User: What surface does this nanobody cover on its target, the GemA/Gp16 family phage protein from a Treponema endosymbiont of Eucomonympha?

Target: MVDSTRTRYISLIHAQKASAGIPDDVYRGILESATGQTSCSALGVPALQKIFGIFNGILESQKQQKYVFHAPERALGTMEDAVRSRAAAVLGAHAAERMAGFLKKIGRSSLDECSRNDLARVMGFLSRVERQNNGAR

Starting nanobody: EVQLQESGGGLVQAGGSLRLSCAASGSISDYFLMGWYRQAPGKQREVVAVIFSDGKTNYVDSVKGRFTISRDNAKNTVYLQMNSLKPEDTAVYYCNVIRDSPYGKGEWGKGTLVTVSS

Computed backbone of the complex, before any changes:
């Protein structure tokens, strides 16, 4: 319970908000526009990762943060879970085989071995397939 | 990456108006969050106004009713209309754009000085 990646992200995001000097109304606006929710307590880890990234972008831009906020090491596992879920939705019944094929092309044998950069490449692959499936631009 | 250029700053008397422009070197339509921030001498940079990709806006309380943020995606420009200016609004004003990404990266302009004389 106290060890969850979710809890760590929520704490980091609140620290980011405080460091950026962002008042509550703006904070809730960011959450709502990015996720549809007005509180971090209603968010899963993929949504929290998005919020963490948005606030890091704000903090980098202010040039007033005293140190860089880094994603928790175990956040890679939660991004992995997001990848698995999206892969099932996008790739369908053959998701395991299609994923294994792509992972082999990038030099990995499983999602467990993927770095953050590797998982981003997998997300890019899934996005391309999804666009093909939808006929989107 | 886009480059941002602010303009429209200057010296104005209290009660006056200014319109700041933030021109981007490329498309801003894909950015999630665009905003104006300001930094007065000796103070932390603070948010002034933000506009989201869906058109919603938020303002810090001290500027509500006086400032209006807007954007023109065709011109790749974000605006800040500042009315009823007060000496307390004196600051360097910065615009930024932020992507909707867990790997967060924002782009900032170099700032434009607004001085409001009493």

Advisor: It covers a mostly helical face, with nonpolar side chains amid polar and charged ones. All structures and outcomes here are computed, and none has been checked by experiment. Numbering runs sequentially along each chain, without an antibody scheme. Mutations are in the nanobody, and the partners they touch are the target's. Each mutant is compared with the working design, the best so far, which stays unless I say it is replaced.

User: What do Lys56Asn, Arg99Leu and Asp100Thr do? Lys56 grazes target Glu32 and Ser33, Arg99 grazes Ile54, and Asp100 forms a salt bridge with Lys50.

Advisor: Computed binding goes down, and no reliable pose emerges. Threonine cannot keep that salt bridge, but three charges vanish together, so the cause is uncertain.

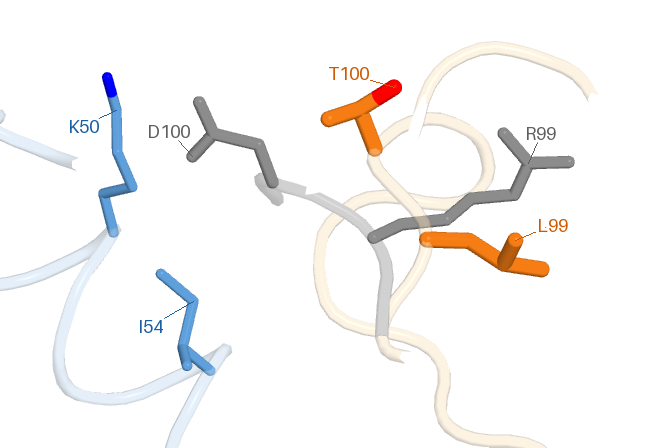
Asp100Thr and Arg99Leu near target Lys50 and Ile54, with old side chains gray, new ones orange and target residues blue. Only one of the repeated predictions is pictured each time, with dashes for its possible hydrogen bonds; some don't hold up in repeat predictions, and the text doesn't count them.

User: And Leu33His, Gly106Leu and Glu107Pro? Leu33 rests on target Ile30, while Gly106 skims Gly57 and Ser61, and Glu107 skims Ser61.

Advisor: The predicted effect is negative, with placement uncertain. Polar histidine may suit Ile30 poorly, or the other mutations may distort CDR3.

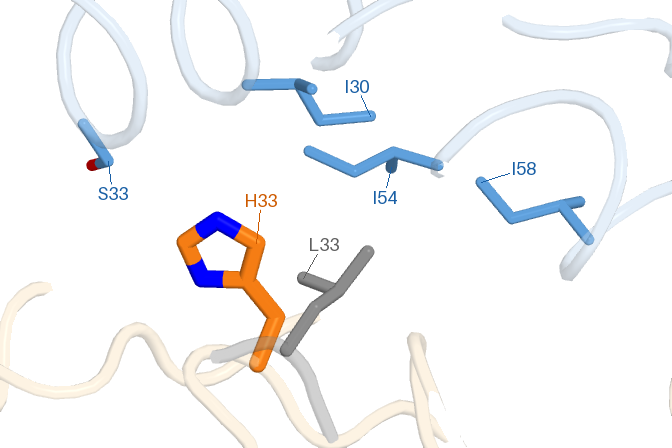
Leu33His near target Ile30, Ser33, Ile54 and Ile58.

User: What about Gly106Tyr alone, at that light contact with target Gly57 and Ser61?

Advisor: This mutant is expected to be a weaker binder and has no dependable pose. The position may lack room for a large side chain, or need glycine's flexibility.

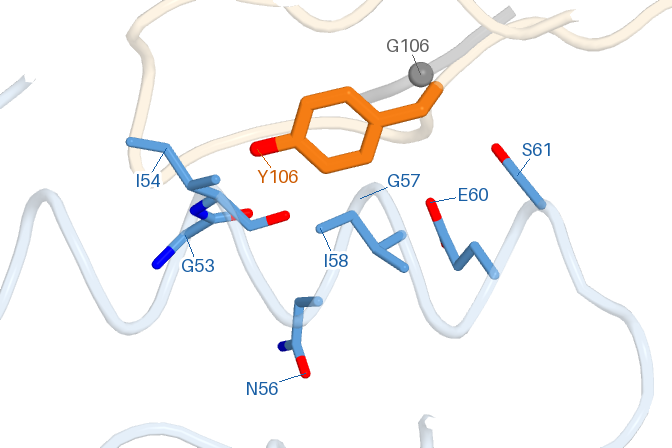
Gly106Tyr near target Gly57, Glu60 and Ser61.

User: Suppose Gly106Met comes with Asp54Asn and Lys56Gln. Asp54 brushes target Ser33, and Lys56 brushes Glu32 and Ser33.

Advisor: It is inferior by the score, and the pose is unresolved. That fits a preference for glycine at 106, though the lost CDR2 charges could also matter.

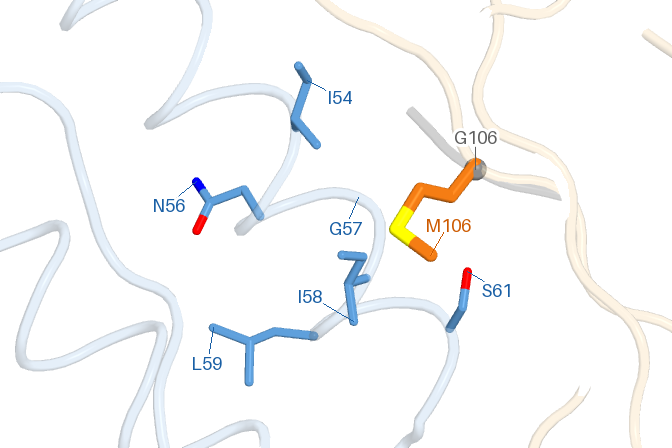
Gly106Met near target Gly57, Ile58 and Ser61.

User: How about Ile98Phe with Lys105Met? Ile98 sits against target Ile54, Gly57 and Ile58, and Lys105 lightly meets Gly57 and Glu60.

Advisor: The pair is predicted to diminish binding, leaving no trustworthy pose. Phenylalanine may crowd the helix, while methionine removes a positive charge near Glu60.

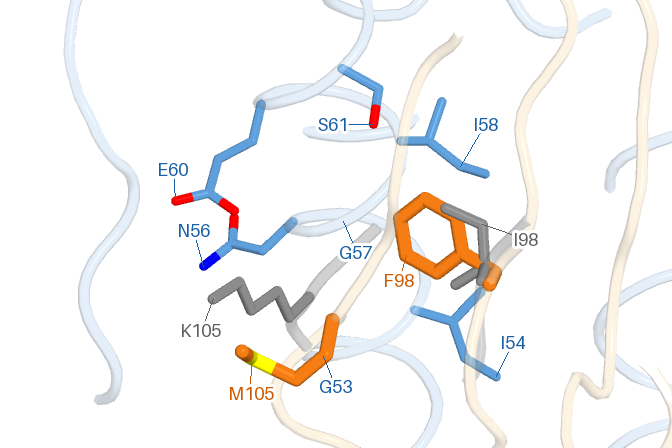
Ile98Phe and Lys105Met near target Ile54, Gly57, Ile58 and Glu60.

User: And Lys105Arg with Ser101Thr? Ser101 grazes target Lys50, Gly53 and Ile54.

Advisor: Computed binding is essentially unchanged. In a shifted pose, Arg105 forms a salt bridge with target Glu60, Thr101 skims Gly53, and nanobody Val47 gains contact with Val26. These contacts don't explain the flat result, although exposed salt bridges often add little.

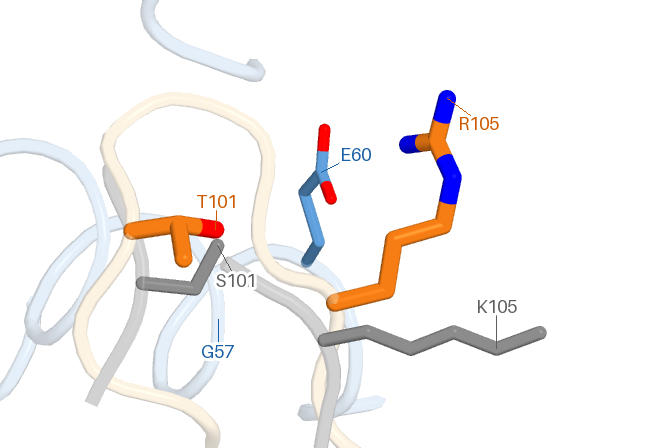
Lys105Arg and Ser101Thr, with target Gly57 and Glu60.

User: What does Phe52Tyr do? That CDR2 ring lies on target Gly29, Ile30 and Ser33.

Advisor: Computed binding goes up sharply, and this becomes the working design. Tyrosine keeps the packing and adds a hydrogen bond to the Ile30 backbone. That bond may help in this setting, but the pose also moves.

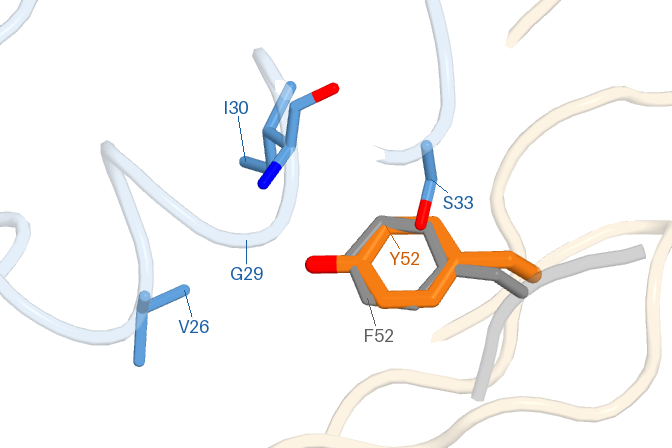
Phe52Tyr with target Val26, Gly29, Ile30 and Ser33.

User: What about Phe32Tyr with Tyr59Phe? Phe32 contacts target Ser33, Ala34 and Ile54, and Tyr59 brushes Asp25 and Val26.

Advisor: The predicted effect is strongly negative, with no credible pose. A hydroxyl at 32 may be hard to accommodate against nonpolar neighbours, though Tyr59Phe is not ruled out.

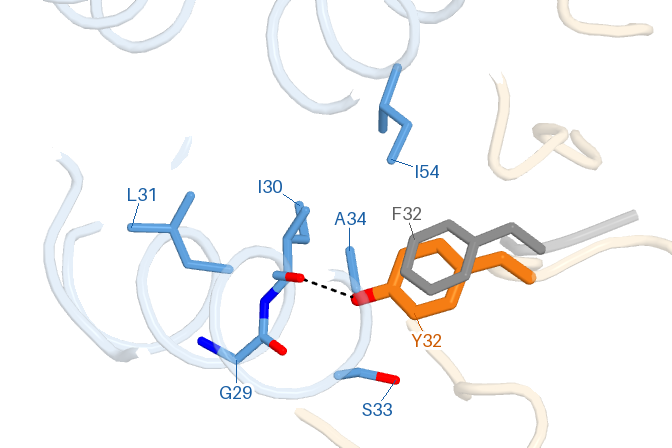
Phe32Tyr near target Ser33, Ala34 and Ile54.

User: And Tyr59Ala with Ser101Gly, both at the light contacts already described?

Advisor: This mutant is inferior by the score. The pose shifts, Ala59 only grazes target Asp25, and Gly101 has no stable partner. Glycine may loosen CDR3, but such marginal contacts explain little.

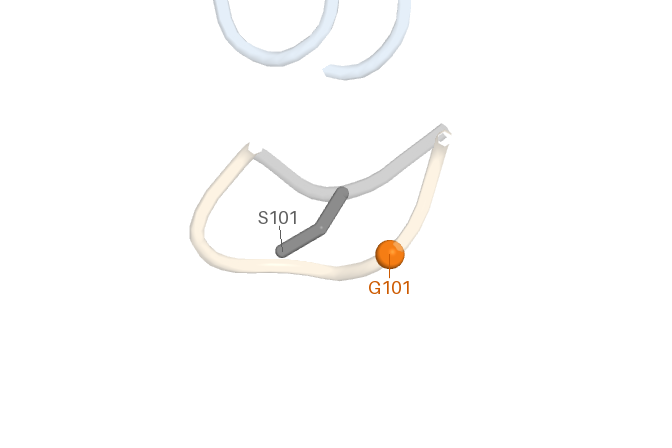
Ser101Gly, with no target residue near enough to draw.

User: How do Asn58Val, Tyr59Glu and Pro102Ser fare? Asn58 rests on target Val26, Tyr59 skims Asp25 and Val26, and Pro102 rests on Gln49.

Advisor: They are predicted to boost binding, and all three enter the working design. Val58 packs against target Asp25 and Val26, Glu59 grazes Asp25, and Ser102 meets Gly53.

As the pose shifts, nanobody Phe32 gains target Ile30 and Arg45 hydrogen-bonds to Gln65. Nanobody Tyr37 leaves target Ile58, and Tyr52 trades its backbone bond from Ile30 to Val26. Valine plausibly suits nonpolar Val26, but no mutation can be credited alone.

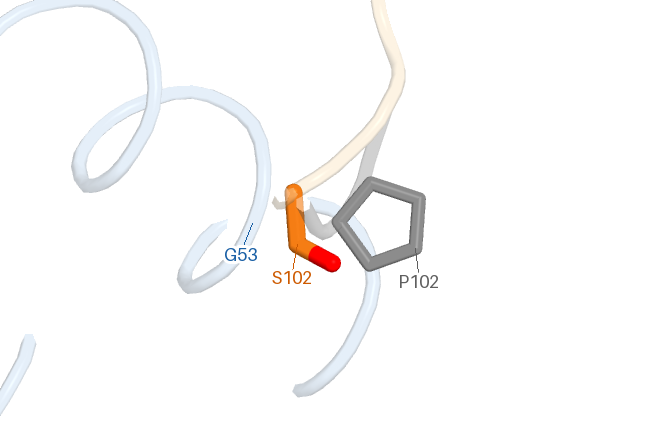
Pro102Ser beside target Gly53.

User: What about Asn96Phe? Asn96 only just reaches target Ser61.

Advisor: Computed binding goes down steeply, and the pose becomes unreliable. A bulky ring probably fits badly where a small amide sits beside serine.

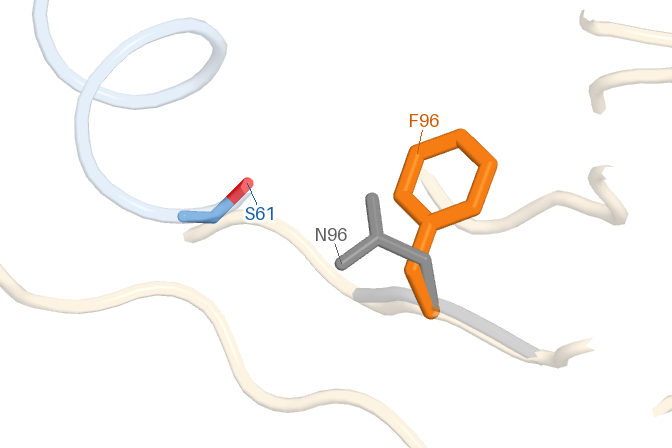
Asn96Phe near target Ser61.

User: And Leu33Ala with Val58His? Leu33 now contacts target Ile58, while nanobody Val58 covers Asp25 and Val26.

Advisor: Expect a much weaker binder, with no settled pose. Both mutations remove branched nonpolar side chains from the interface, and either loss could be responsible.

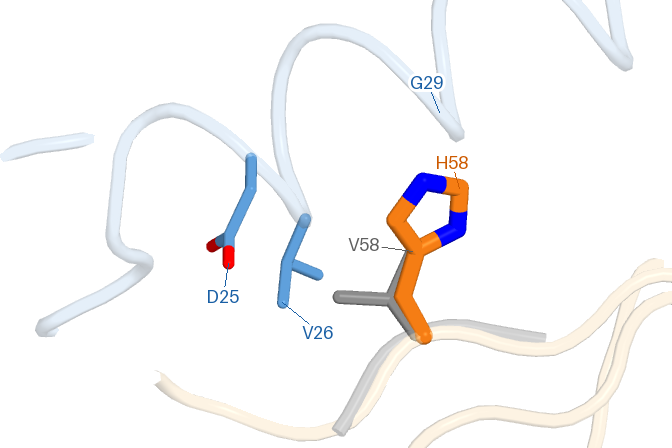
Val58His near target Asp25, Val26 and Gly29.

User: What happens with Phe32Val and Tyr52Ala? Phe32 touches target Ile30, Ser33, Ala34 and Ile54, while Tyr52 covers Gly29, Ile30 and Ser33.

Advisor: The mutant is far inferior by the score and cannot be placed with confidence. Smaller side chains probably leave gaps where the rings lay against the helix.

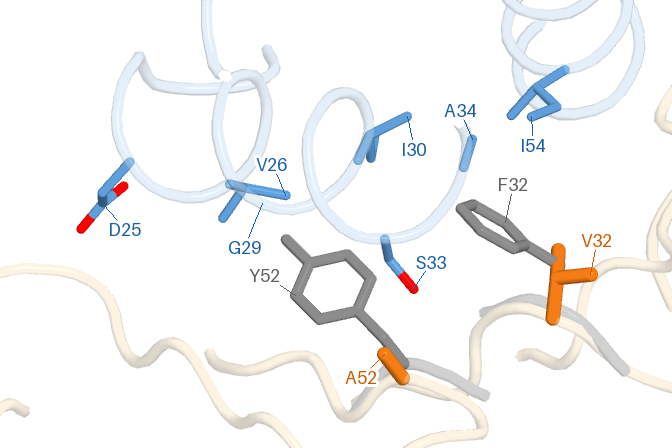
Tyr52Ala and Phe32Val near target Gly29, Ile30, Ser33 and Ile54.

User: And Tyr52Asn, Asp100Glu and Ser102Asp? Tyr52 has those same contacts, Asp100 now rests on target Ile54, and Ser102 on Gly53.

Advisor: They are predicted to diminish binding greatly, with no convincing pose. Asparagine cannot supply a ring's broad face, and the acidic replacements may sit poorly on this nonpolar stretch.

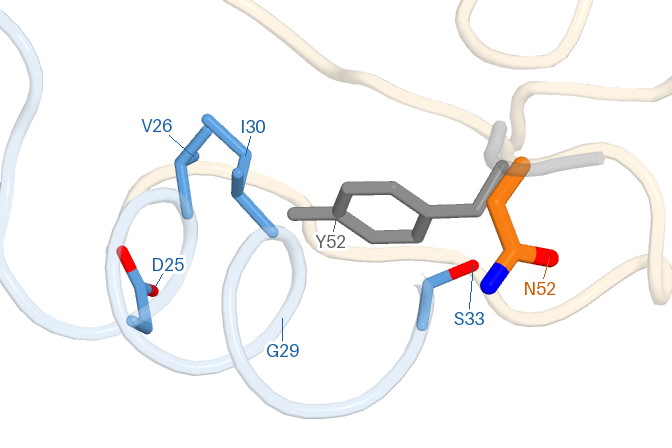
Tyr52Asn near target Val26, Gly29, Ile30 and Ser33.

User: What if Asp100Glu, beside target Ile54, is paired with Gly106Leu? Gly106 now skims Ser61 and Gln64.

Advisor: The predicted effect is heavily negative, and the pose is undetermined. Bulk at 106 again accompanies a loss, but so does Glu100, so both remain suspect.

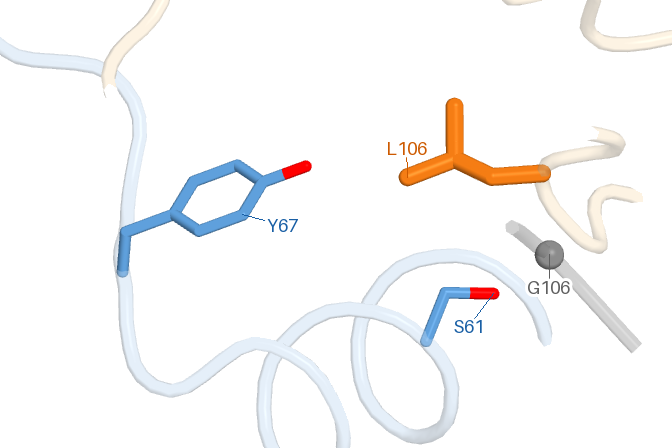
Gly106Leu near target Ser61 and Tyr67.

User: How about Tyr52Phe with Ile98Val? Tyr52 hydrogen-bonds to the target's Val26 backbone, and Ile98 leans on Ile58.

Advisor: Computed binding goes up, making this the working design. Phe52 loses the hydrogen bond but still covers target Gly29, Ile30 and Ser33, and Val98 keeps Ile58. The pose moves, bringing nanobody Leu33 onto target Ile30 and ending Arg45's packing against Gln65.

The ring therefore seems to be the lasting requirement at 52, with the hydroxyl's value depending on context. The smaller valine may ease the fit, but its effect is not isolated.

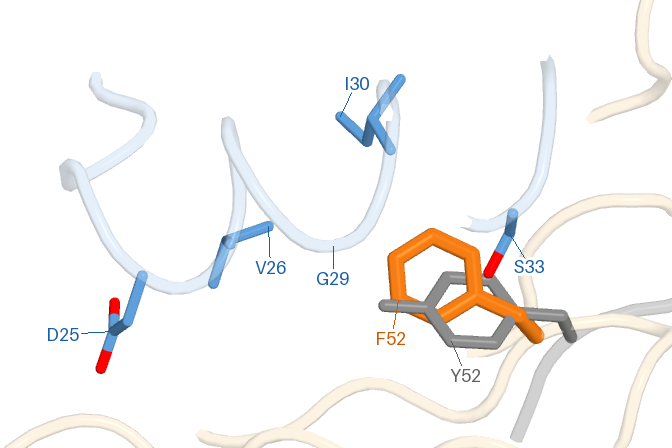
Tyr52Phe with target Val26, Gly29, Ile30 and Ser33.

User: What do Glu59Asp, Asn96Ile and Ser101Leu do? Glu59 grazes target Asp25, Asn96 now hydrogen-bonds to Ser61, and Ser101 skims Gly53 and Gly57.

Advisor: This mutant is expected to be a weaker binder. Asp59 has no lasting contact, Ile96 packs against target Ile58, and Leu101 brushes Lys50, Gly53 and Ile54. In the shifted pose, nanobody Val98 gains target Ile54 and Tyr37 bonds to the Ala20 backbone. However, nanobody Phe32 loses target Ile30, Arg45 loses Gln62, and Asp54 loses its bond to Ser33. Those losses, with the missing Asn96 bond, may outweigh the gains.

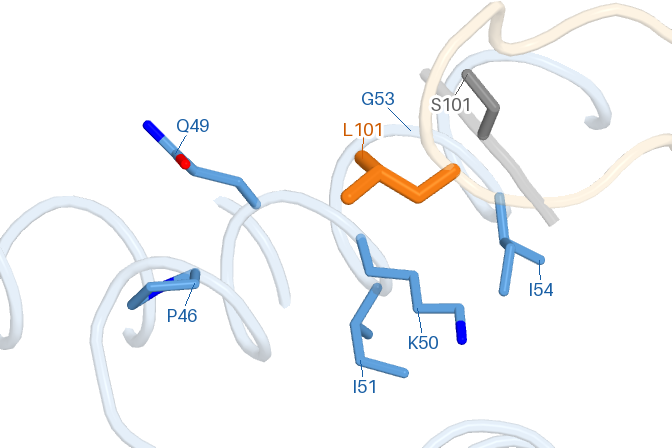
Ser101Leu near target Lys50, Gly53 and Ile54.

User: And Asp30Ser? Nanobody Asp30 has no consistent target contact.

Advisor: The predicted effect is neutral, so it is not kept. Ser30 likewise has no partner, which probably explains the indifference, although the pose shifts and nanobody Leu33 leaves target Ile30.

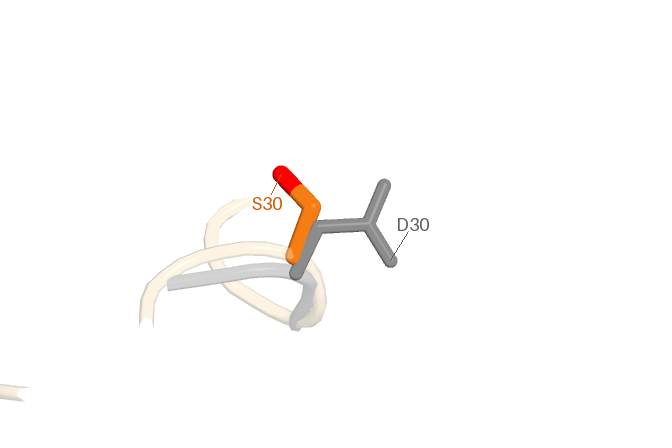
Asp30Ser, with no target residue near enough to draw.

User: Which design is best overall?

Advisor: It carries Asn58Val, Tyr59Glu, Ile98Val and Pro102Ser, with position 52 back at phenylalanine. It is far superior to the start by the score, though its predicted interface is only moderately confident.

Final nanobody: EVQLQESGGGLVQAGGSLRLSCAASGSISDYFLMGWYRQAPGKQREVVAVIFSDGKTVEVDSVKGRFTISRDNAKNTVYLQMNSLKPEDTAVYYCNVVRDSSYGKGEWGKGTLVTVSS

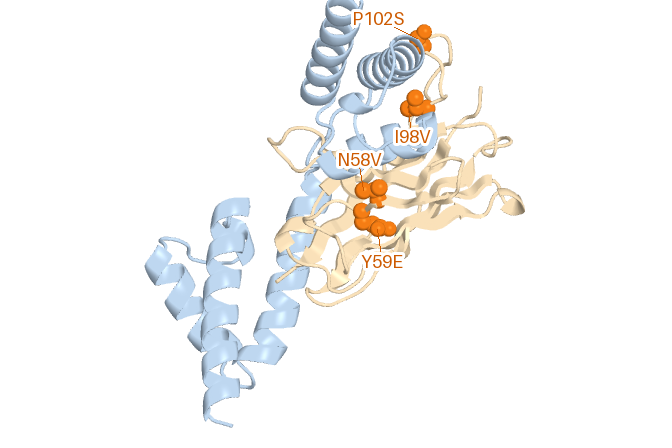
The whole final complex, with the target pale blue, the nanobody pale orange and side chains that differ from the start as orange spheres.

User: So what does this target want from a binder?

Advisor: The predictions favor nonpolar cover for its helices. That means phenylalanine at nanobody position 32 over target Ile30, Ala34 and Ile54, and an aromatic ring at 52 over Gly29, Ile30 and Ser33. Branched side chains fill in around them: Leu33 on target Ile30, Val50 and Val58 on Val26, and Val98 on Ile58.

Polar contacts complete the modelled interface. Nanobody Asn96 and Trp108 hydrogen-bond to target Ser61, Asp54 bonds to Ser33, and Lys56 pairs with Glu32. Asp100 and Ser102 lie against target Ile54 and Gly53, respectively.

The clearest things to avoid, by these predictions, are large rings at 96 and 106, each unfavorable on its own. Evidence from combined mutations also argues against other bulk at 106, shrinking 32, 33 or 52, adding a hydroxyl at 32, enlarging 98 and lengthening Asp100.